Edits to a nanobody against a Pontibacter SecDF P1 head domain protein

The site on this SecDF P1 head subdomain domain-containing protein from Pontibacter posed a mixed chemical problem: its strands and loops placed greasy side chains beside charges of both signs, and a nanobody had to accommodate all of them. Every structure and binding outcome reported here was computed, not measured.

Target sequence: MKSVLTIVLFLLSYSETIAQEKLQTGQYLFSETGTAIVRLKGTDEVFSVNPEPVLTIQDFEEAIVGYAQAPKGRSRVLLIKLSPEGQRKFREFTLQNIGKMSGTVISGELYTAIEIMTMVDIQYLEIRMPGTKRSTKQLVNDLNAEIARNNK

Starting nanobody: QVQLQESGGGTVQPGGSLKLSCSAAPEILTDSTVLGWFRQAPGQEREFVAGINWGNGKTYYADSVKGRFTISRDNAMNAVYLQMNSVKAEDTAVYYCAASLGGYFTSLASYWDYWGQGTQVTVSS

The predicted pose of the binder on its target:
Amino acid sequence: MKSVLTIVLFLLSYSETIAQEKLQTGQYLFSETGTAIVRLKGTDEVFSVNPEPVLTIQDFEEAIVGYAQAPKGRSRVLLIKLSPEGQRKFREFTLQNIGKMSGTVISGELYTAIEIMTMVDIQYLEIRMPGTKRSTKQLVNDLNAEIARNNK
Amino acid sequence: QVQLQESGGGTVQPGGSLKLSCSAAPEILTDSTVLGWFRQAPGQEREFVAGINWGNGKTYYADSVKGRFTISRDNAMNAVYLQMNSVKAEDTAVYYCAASLGGYFTSLASYWDYWGQGTQVTVSS
């Protein structure tokens, strides 16, 4: 506990010394040596991430509302469709980084934090937690606007 | 059809031990599956307790149970177990077996696809 707190405080101090830009929308690898510090939305958990994204907004084709099984029926989730190249990158990324943490950033905010267990070959990234100030539909709309601005 | 079924709940004295079992339908057991345990005390949200990668046996524990609880699997029986030792009053909860099939691990309950009906554990002083 003290060791983890000390490392987090050191990284936060290091971050304050080095100018840090807001992370672009994309997929990121977590790393103890990562220079970007982000908080998982809706929690107090803070992570160090490699600021070079493994997927960028150019790899996202669209966002849609999806549904996932939940204890109380079905809940709305954000689905991010990957381009064919994005899907290839993600499959290779997950294969090469088994045992490491990864997460999705949308407009500077971290929305997922997962440990990679196996190669994952999927067309859609799935975000299952948007019970915040914004509805899932609003997040989908905002992300699609960002995709449109950046994938001309 | 039932994919996960818990057993082994009951009453235990502080400092005692209890073993929970969960049998899983074989169709949900792959190299991409994590089986695990969550618990929910009255007035609380479900919290992660322990998980195990079905494919390679890697285990995961909440800080509150590390060193006291042990998760294990039995591939032949399609089962996972939670050995609860040195139990405390704060371990009183309904314990749920759960499965996540996406090829990743997270302690966030919303990412778990299948859930058992739960089994009550009561630590009485």

Numbering is sequential along each chain, not by an antibody scheme. Initially, the binder's CDR3 paired its backbone with target Glu115, Met117 and Thr118 and also contacted Ile114 and Arg128. CDR1 and CDR2 packed against target Met117, and CDR2 also engaged Glu115. Each variant was made from the best design so far, the incumbent, and compared with it.

With S32G in CDR1 and Y111G in CDR3, the binder was predicted to fall far below the incumbent. Position 32 only grazed the target either way, but binder Tyr111 had packed against target Arg128 and hydrogen-bonded to its backbone. Glycine did neither, probably the greater cost, although the edits were not separated.

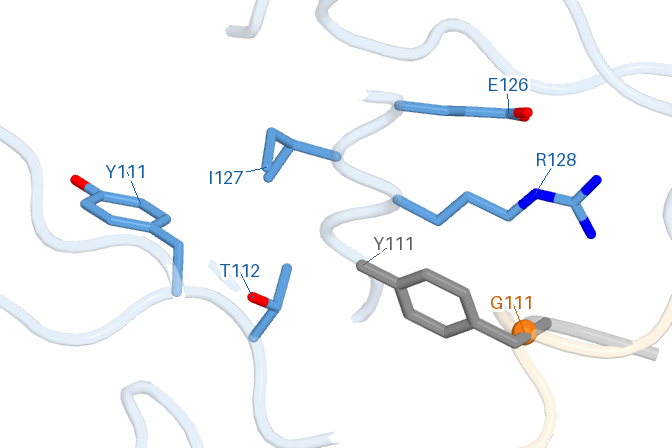
Y111G near target Glu126 and Arg128, with the old side chain gray, the new one orange and target residues blue. In every panel, a dashed line is a polar contact in that particular model; the text follows the consensus of the predictions, so the two can differ.

G103R, in CDR3, counted as a heavy loss for predicted binding. Binder Gly103 had formed backbone hydrogen bonds with target Met117 and Thr118, whereas the arginine variant had no reliable pose. Such close pairing may have left little room for a side chain.

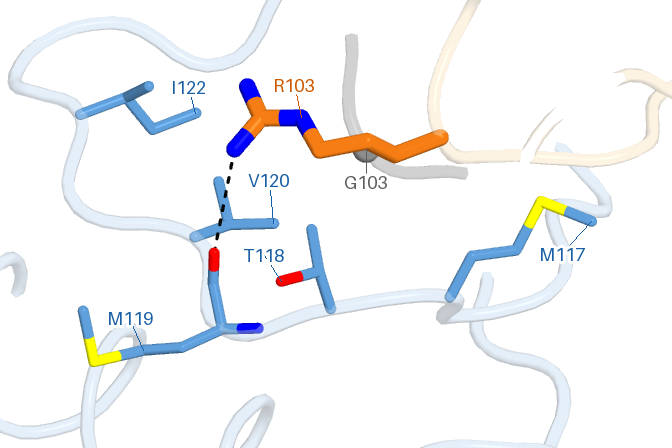
G103R near target Met117, Thr118 and Val120.

The model suggested that D113T, in CDR3, hindered recognition. Binder Asp113 had formed a salt bridge with target Arg128, while the neutral threonine only brushed Arg128 and Gln69.

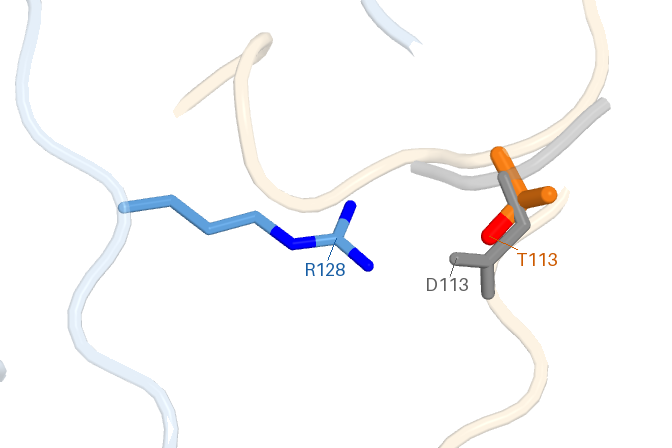
D113T beside target Arg128.

Next came D113H. It was predicted to hurt binding. Histidine hydrogen-bonded to target Arg128 and packed against it, but these contacts apparently did not make up for removing aspartate.

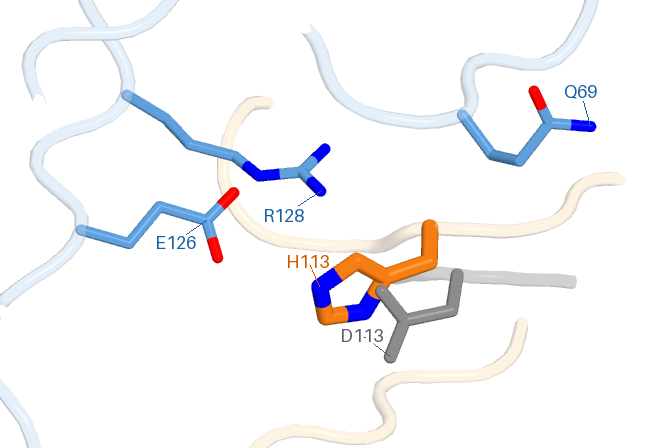
D113H near target Gln69, Glu126 and Arg128.

With S32K and the CDR3 edit G102R, the binder was expected to outbind the incumbent, and both edits were carried forward. Each replaced a marginal contact: binder Lys32 hydrogen-bonded to the backbone of target Met119, and binder Arg102 formed a salt bridge with target Glu126. These long side chains plausibly reached polar partners that serine and glycine could not, though neither was tested alone. The gain came despite Arg102 approaching the like-charged target Arg128 and binder Asp113 losing its salt bridge.

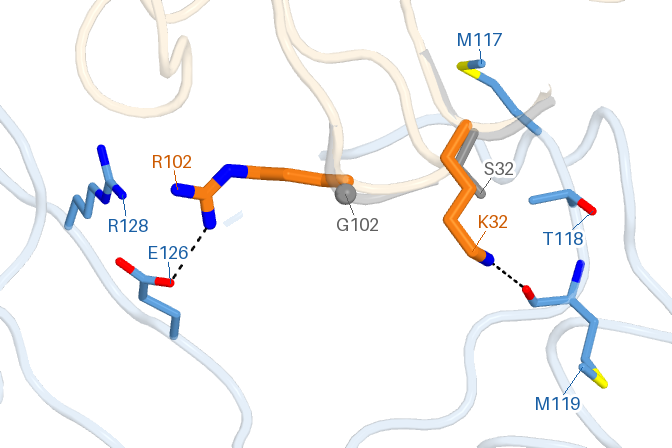
S32K and G102R with target Met119, Glu126 and Arg128.

The CDR3 pair T106S and Y111F amounted to a major predicted setback. Serine gave up threonine's packing on target Ile114. Phenylalanine, lacking tyrosine's hydroxyl, lost the hydrogen bonds to the backbone of target Glu126 and Arg128, along with the packing on Arg128. Either loss could have been responsible.

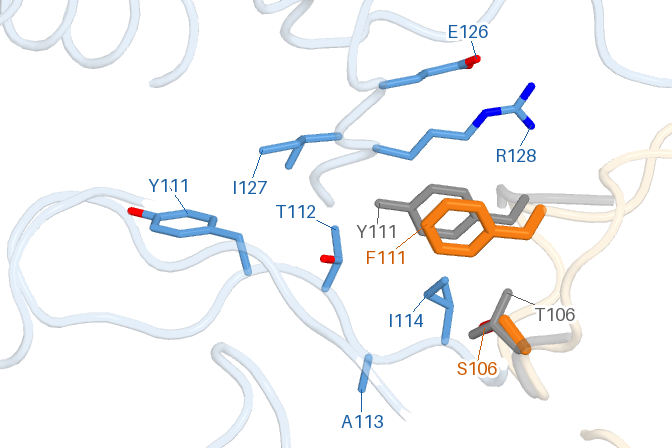
Y111F and T106S near target Ile114, Glu126 and Arg128.

Modelling indicated that G103N with Y111R severely impaired recognition. No dependable pose remained to preserve the hydrogen bonds of binder Gly103 and Tyr111. Crowding at 103 and a positive charge beside target Arg128 were both possible causes.

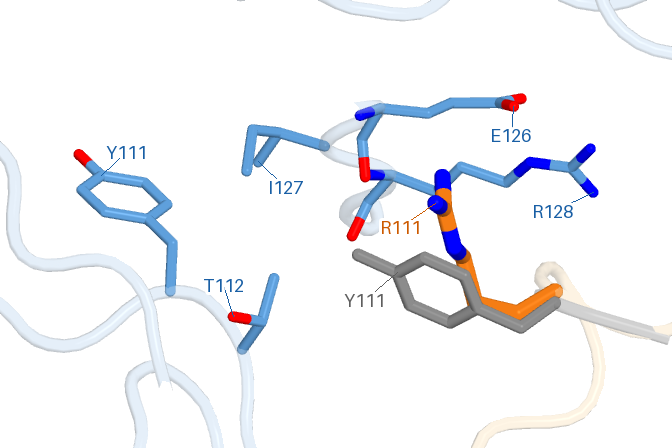
Y111R laid onto the earlier design's pose, near target Glu126 and Arg128.

The next variant combined Y104L, in CDR3, with D113T. It was predicted to bind far more weakly. Leucine kept tyrosine's packing on target Ile114 and added Ile116 and Val120, while binder Asp113 had no steady contact left to lose. Binder Tyr111 did lose its hydrogen bond to target Glu126, but the contacts hardly explained so large a drop.

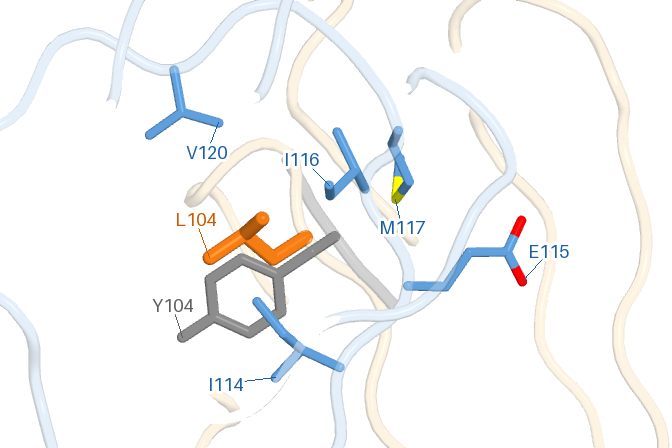
Y104L among target Ile114, Ile116 and Val120.

Carrying G103L and Y104K, the binder was expected to trail the incumbent badly. It could not be placed with confidence. Leucine added bulk where glycine had paired with the target backbone, and lysine put a charge where tyrosine had met the greasy target Ile114; either may have been disruptive.

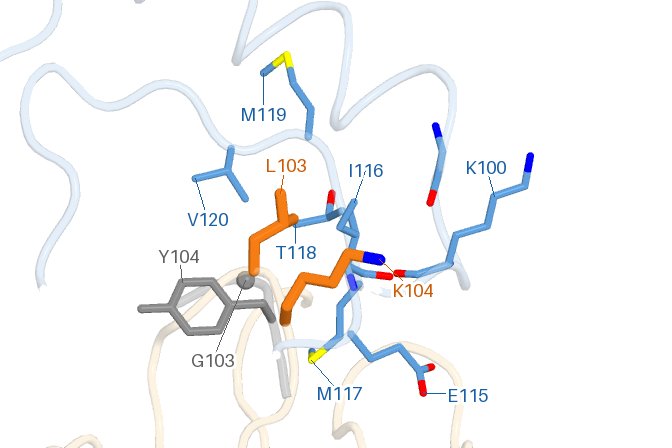
Y104K and G103L laid onto the earlier design's pose, near target Ile116, Met117 and Thr118.

G103V alone was a large loss for computed binding. The pairing with target Met117 and Thr118 gave way to an uncertain pose, suggesting that even a compact side chain was poorly tolerated.

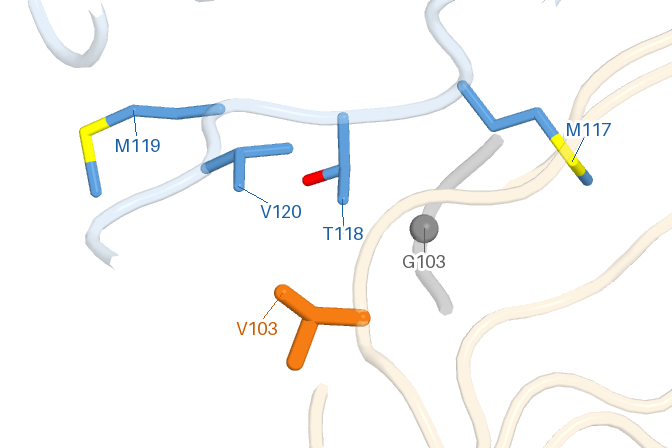
G103V near target Met117 and Thr118.

The model suggested that F105A with L108Y, both in CDR3, greatly weakened recognition. Binder Phe105 had paired its backbone with target Glu115, and binder Leu108 had skimmed target Leu40; the variant had no settled pose. Alanine can form the same backbone bonds, so the missing ring or the bulkier tyrosine may have been at fault.

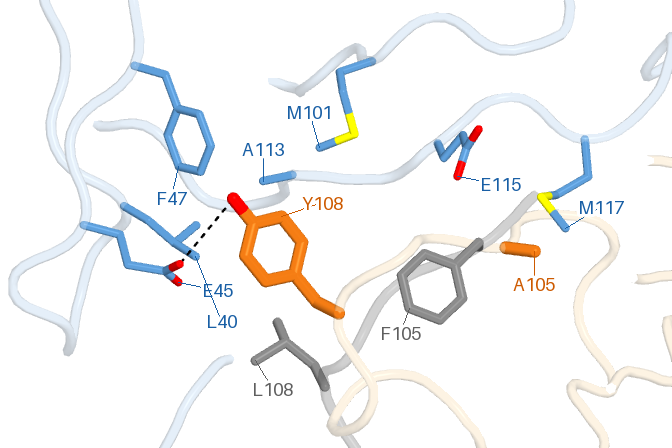
F105A and L108Y near target Leu40, Glu115 and Met117.

The edits T33Q, in CDR1, and Y104R followed. They were predicted to hurt binding severely, leaving no trustworthy pose. Binder Thr33 had only brushed target Met117, so replacing the ring on target Ile114 with a charge was the likelier, though unproven, cause.

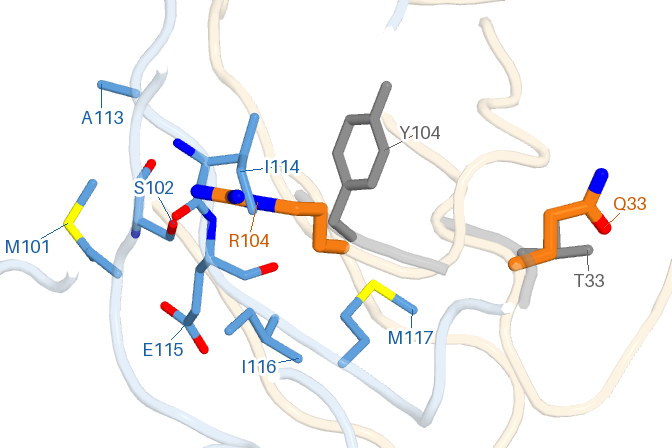
Y104R and T33Q laid onto the earlier design's pose, near target Ile114 and Met117.

With D31Y in CDR1 and F105P included, the binder was predicted to underperform the incumbent by a wide margin. Its placement was unresolved. Binder Asp31 had made little contact, whereas Phe105 had paired with target Glu115. Proline lacks both the aromatic ring and a backbone NH, which may have undone that pairing, although D31Y could have contributed.

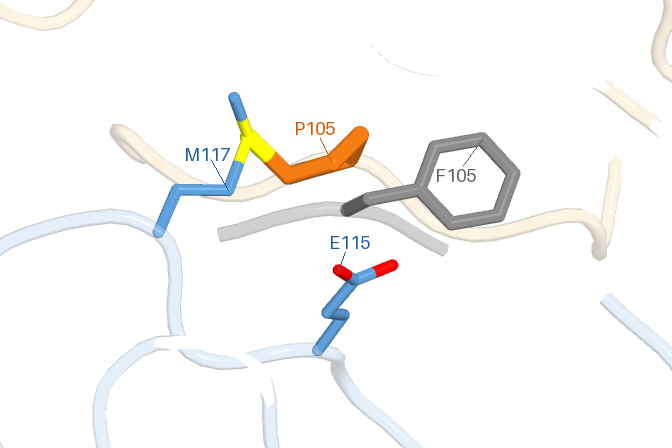
F105P near target Glu115 and Met117.

G103H ranked as a steep loss in predicted binding. With a ring replacing glycine against target Met117 and Thr118, no convincing pose emerged, again consistent with a lack of space.

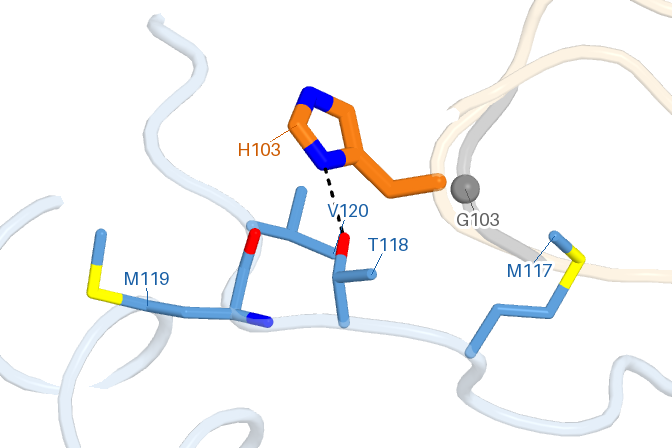
G103H near target Met117, Thr118 and Met119.

Modelling indicated that S110A, in CDR3, left recognition about unchanged, and the incumbent stayed. Alanine kept both the backbone hydrogen bond to target Arg128 and the packing against it, so the serine hydroxyl appeared dispensable.

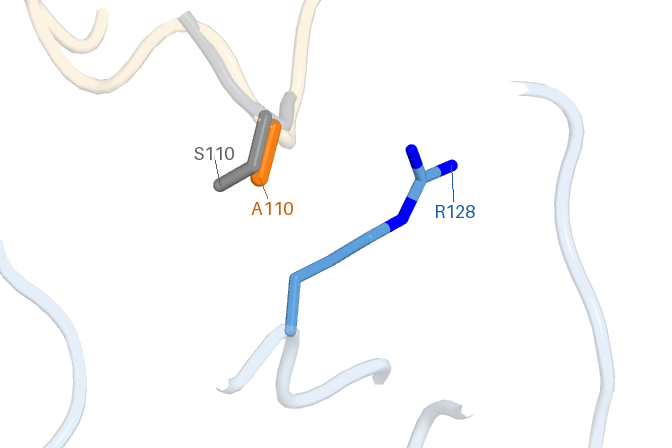
S110A beside target Arg128.

Next was L101R, in CDR3. It was predicted to help binding and joined S32K and G102R in the incumbent. Neither leucine nor arginine touched the target steadily, but binder Phe105 gained packing on target Met117. An indirect effect on the loop was possible; the contacts did not establish one.

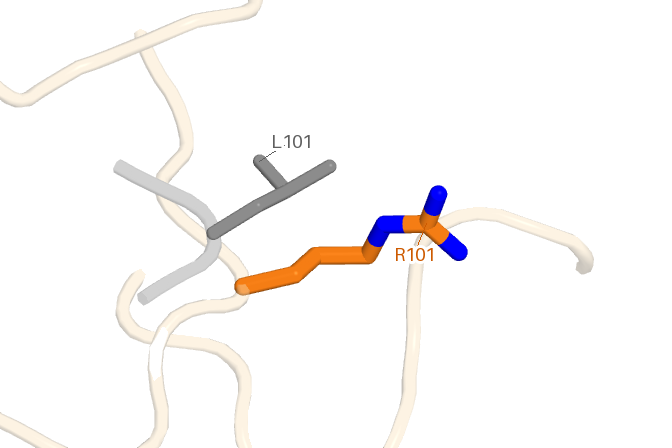
L101R, with no target residue close enough to be drawn.

With G103L alone, the binder was expected to rank far below the incumbent. Leucine packed on target Thr118 and Val120 and kept the backbone bond to Met117, but the bond to Thr118 disappeared, as did that from binder Lys32 to target Met119. The side chain seemed to fit only at the expense of hydrogen bonding.

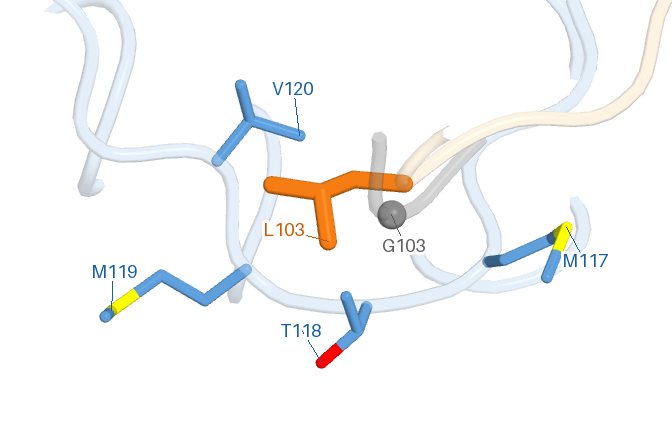
G103L near target Met117, Thr118 and Val120.

D113E came out as a loss for predicted binding. Aspartate had by then only grazed target Arg128; glutamate instead grazed target Gln69, and binder Tyr111 lost its hydrogen bond to the backbone of target Glu126. Since the charge was conserved, aspartate's size and shape probably mattered too.

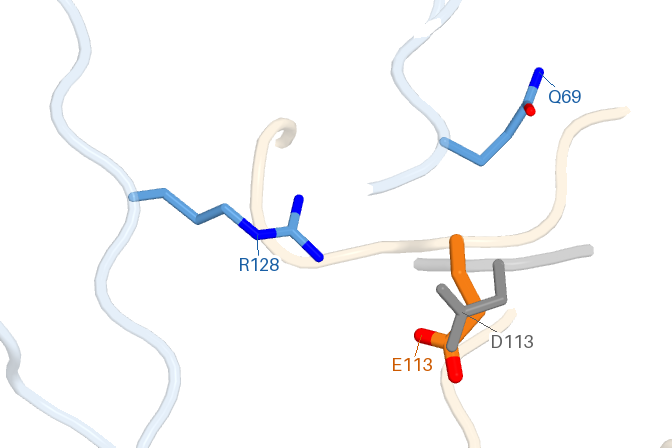
D113E near target Gln69 and Arg128.

The best design overall carried S32K, L101R and G102R. It had a confidently modelled interface and was predicted to bind better than the starting nanobody.

Final nanobody: QVQLQESGGGTVQPGGSLKLSCSAAPEILTDKTVLGWFRQAPGQEREFVAGINWGNGKTYYADSVKGRFTISRDNAMNAVYLQMNSVKAEDTAVYYCAASRRGYFTSLASYWDYWGQGTQVTVSS

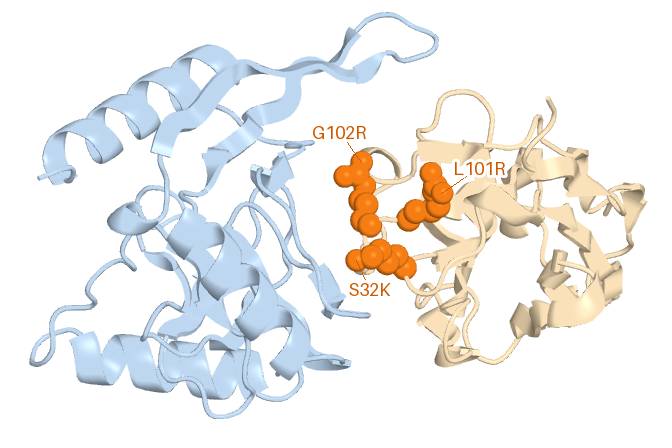
The final complex, with the target pale blue, the binder pale orange and the side chains that differ from the start as orange spheres.

For this target, the predictions favored a CDR3 that paired its backbone with target Glu115, Met117 and Thr118. Glycine at binder position 103 was the clearest requirement. Tyr104 on target Ile114, Phe105 on Met117 and Tyr111 on Arg128 also appeared worth keeping, although each was changed only alongside another edit. Aspartate was preferred at binder position 113, while serine or alanine served at 110.

Around this core, the predictions favored long, positive side chains on the binder: Lys32 reaching the backbone of target Met119 together with Arg102 pairing with Glu126, and Arg101 without direct contact. Binder Val34 and Asn53 on target Met117, and Lys58 and Tyr60 on Glu115, persisted but were never varied. The changes to avoid were any added side chain at 103, loss of the aromatics or the Tyr111 hydroxyl, and extra greasy contact gained at the cost of backbone hydrogen bonds.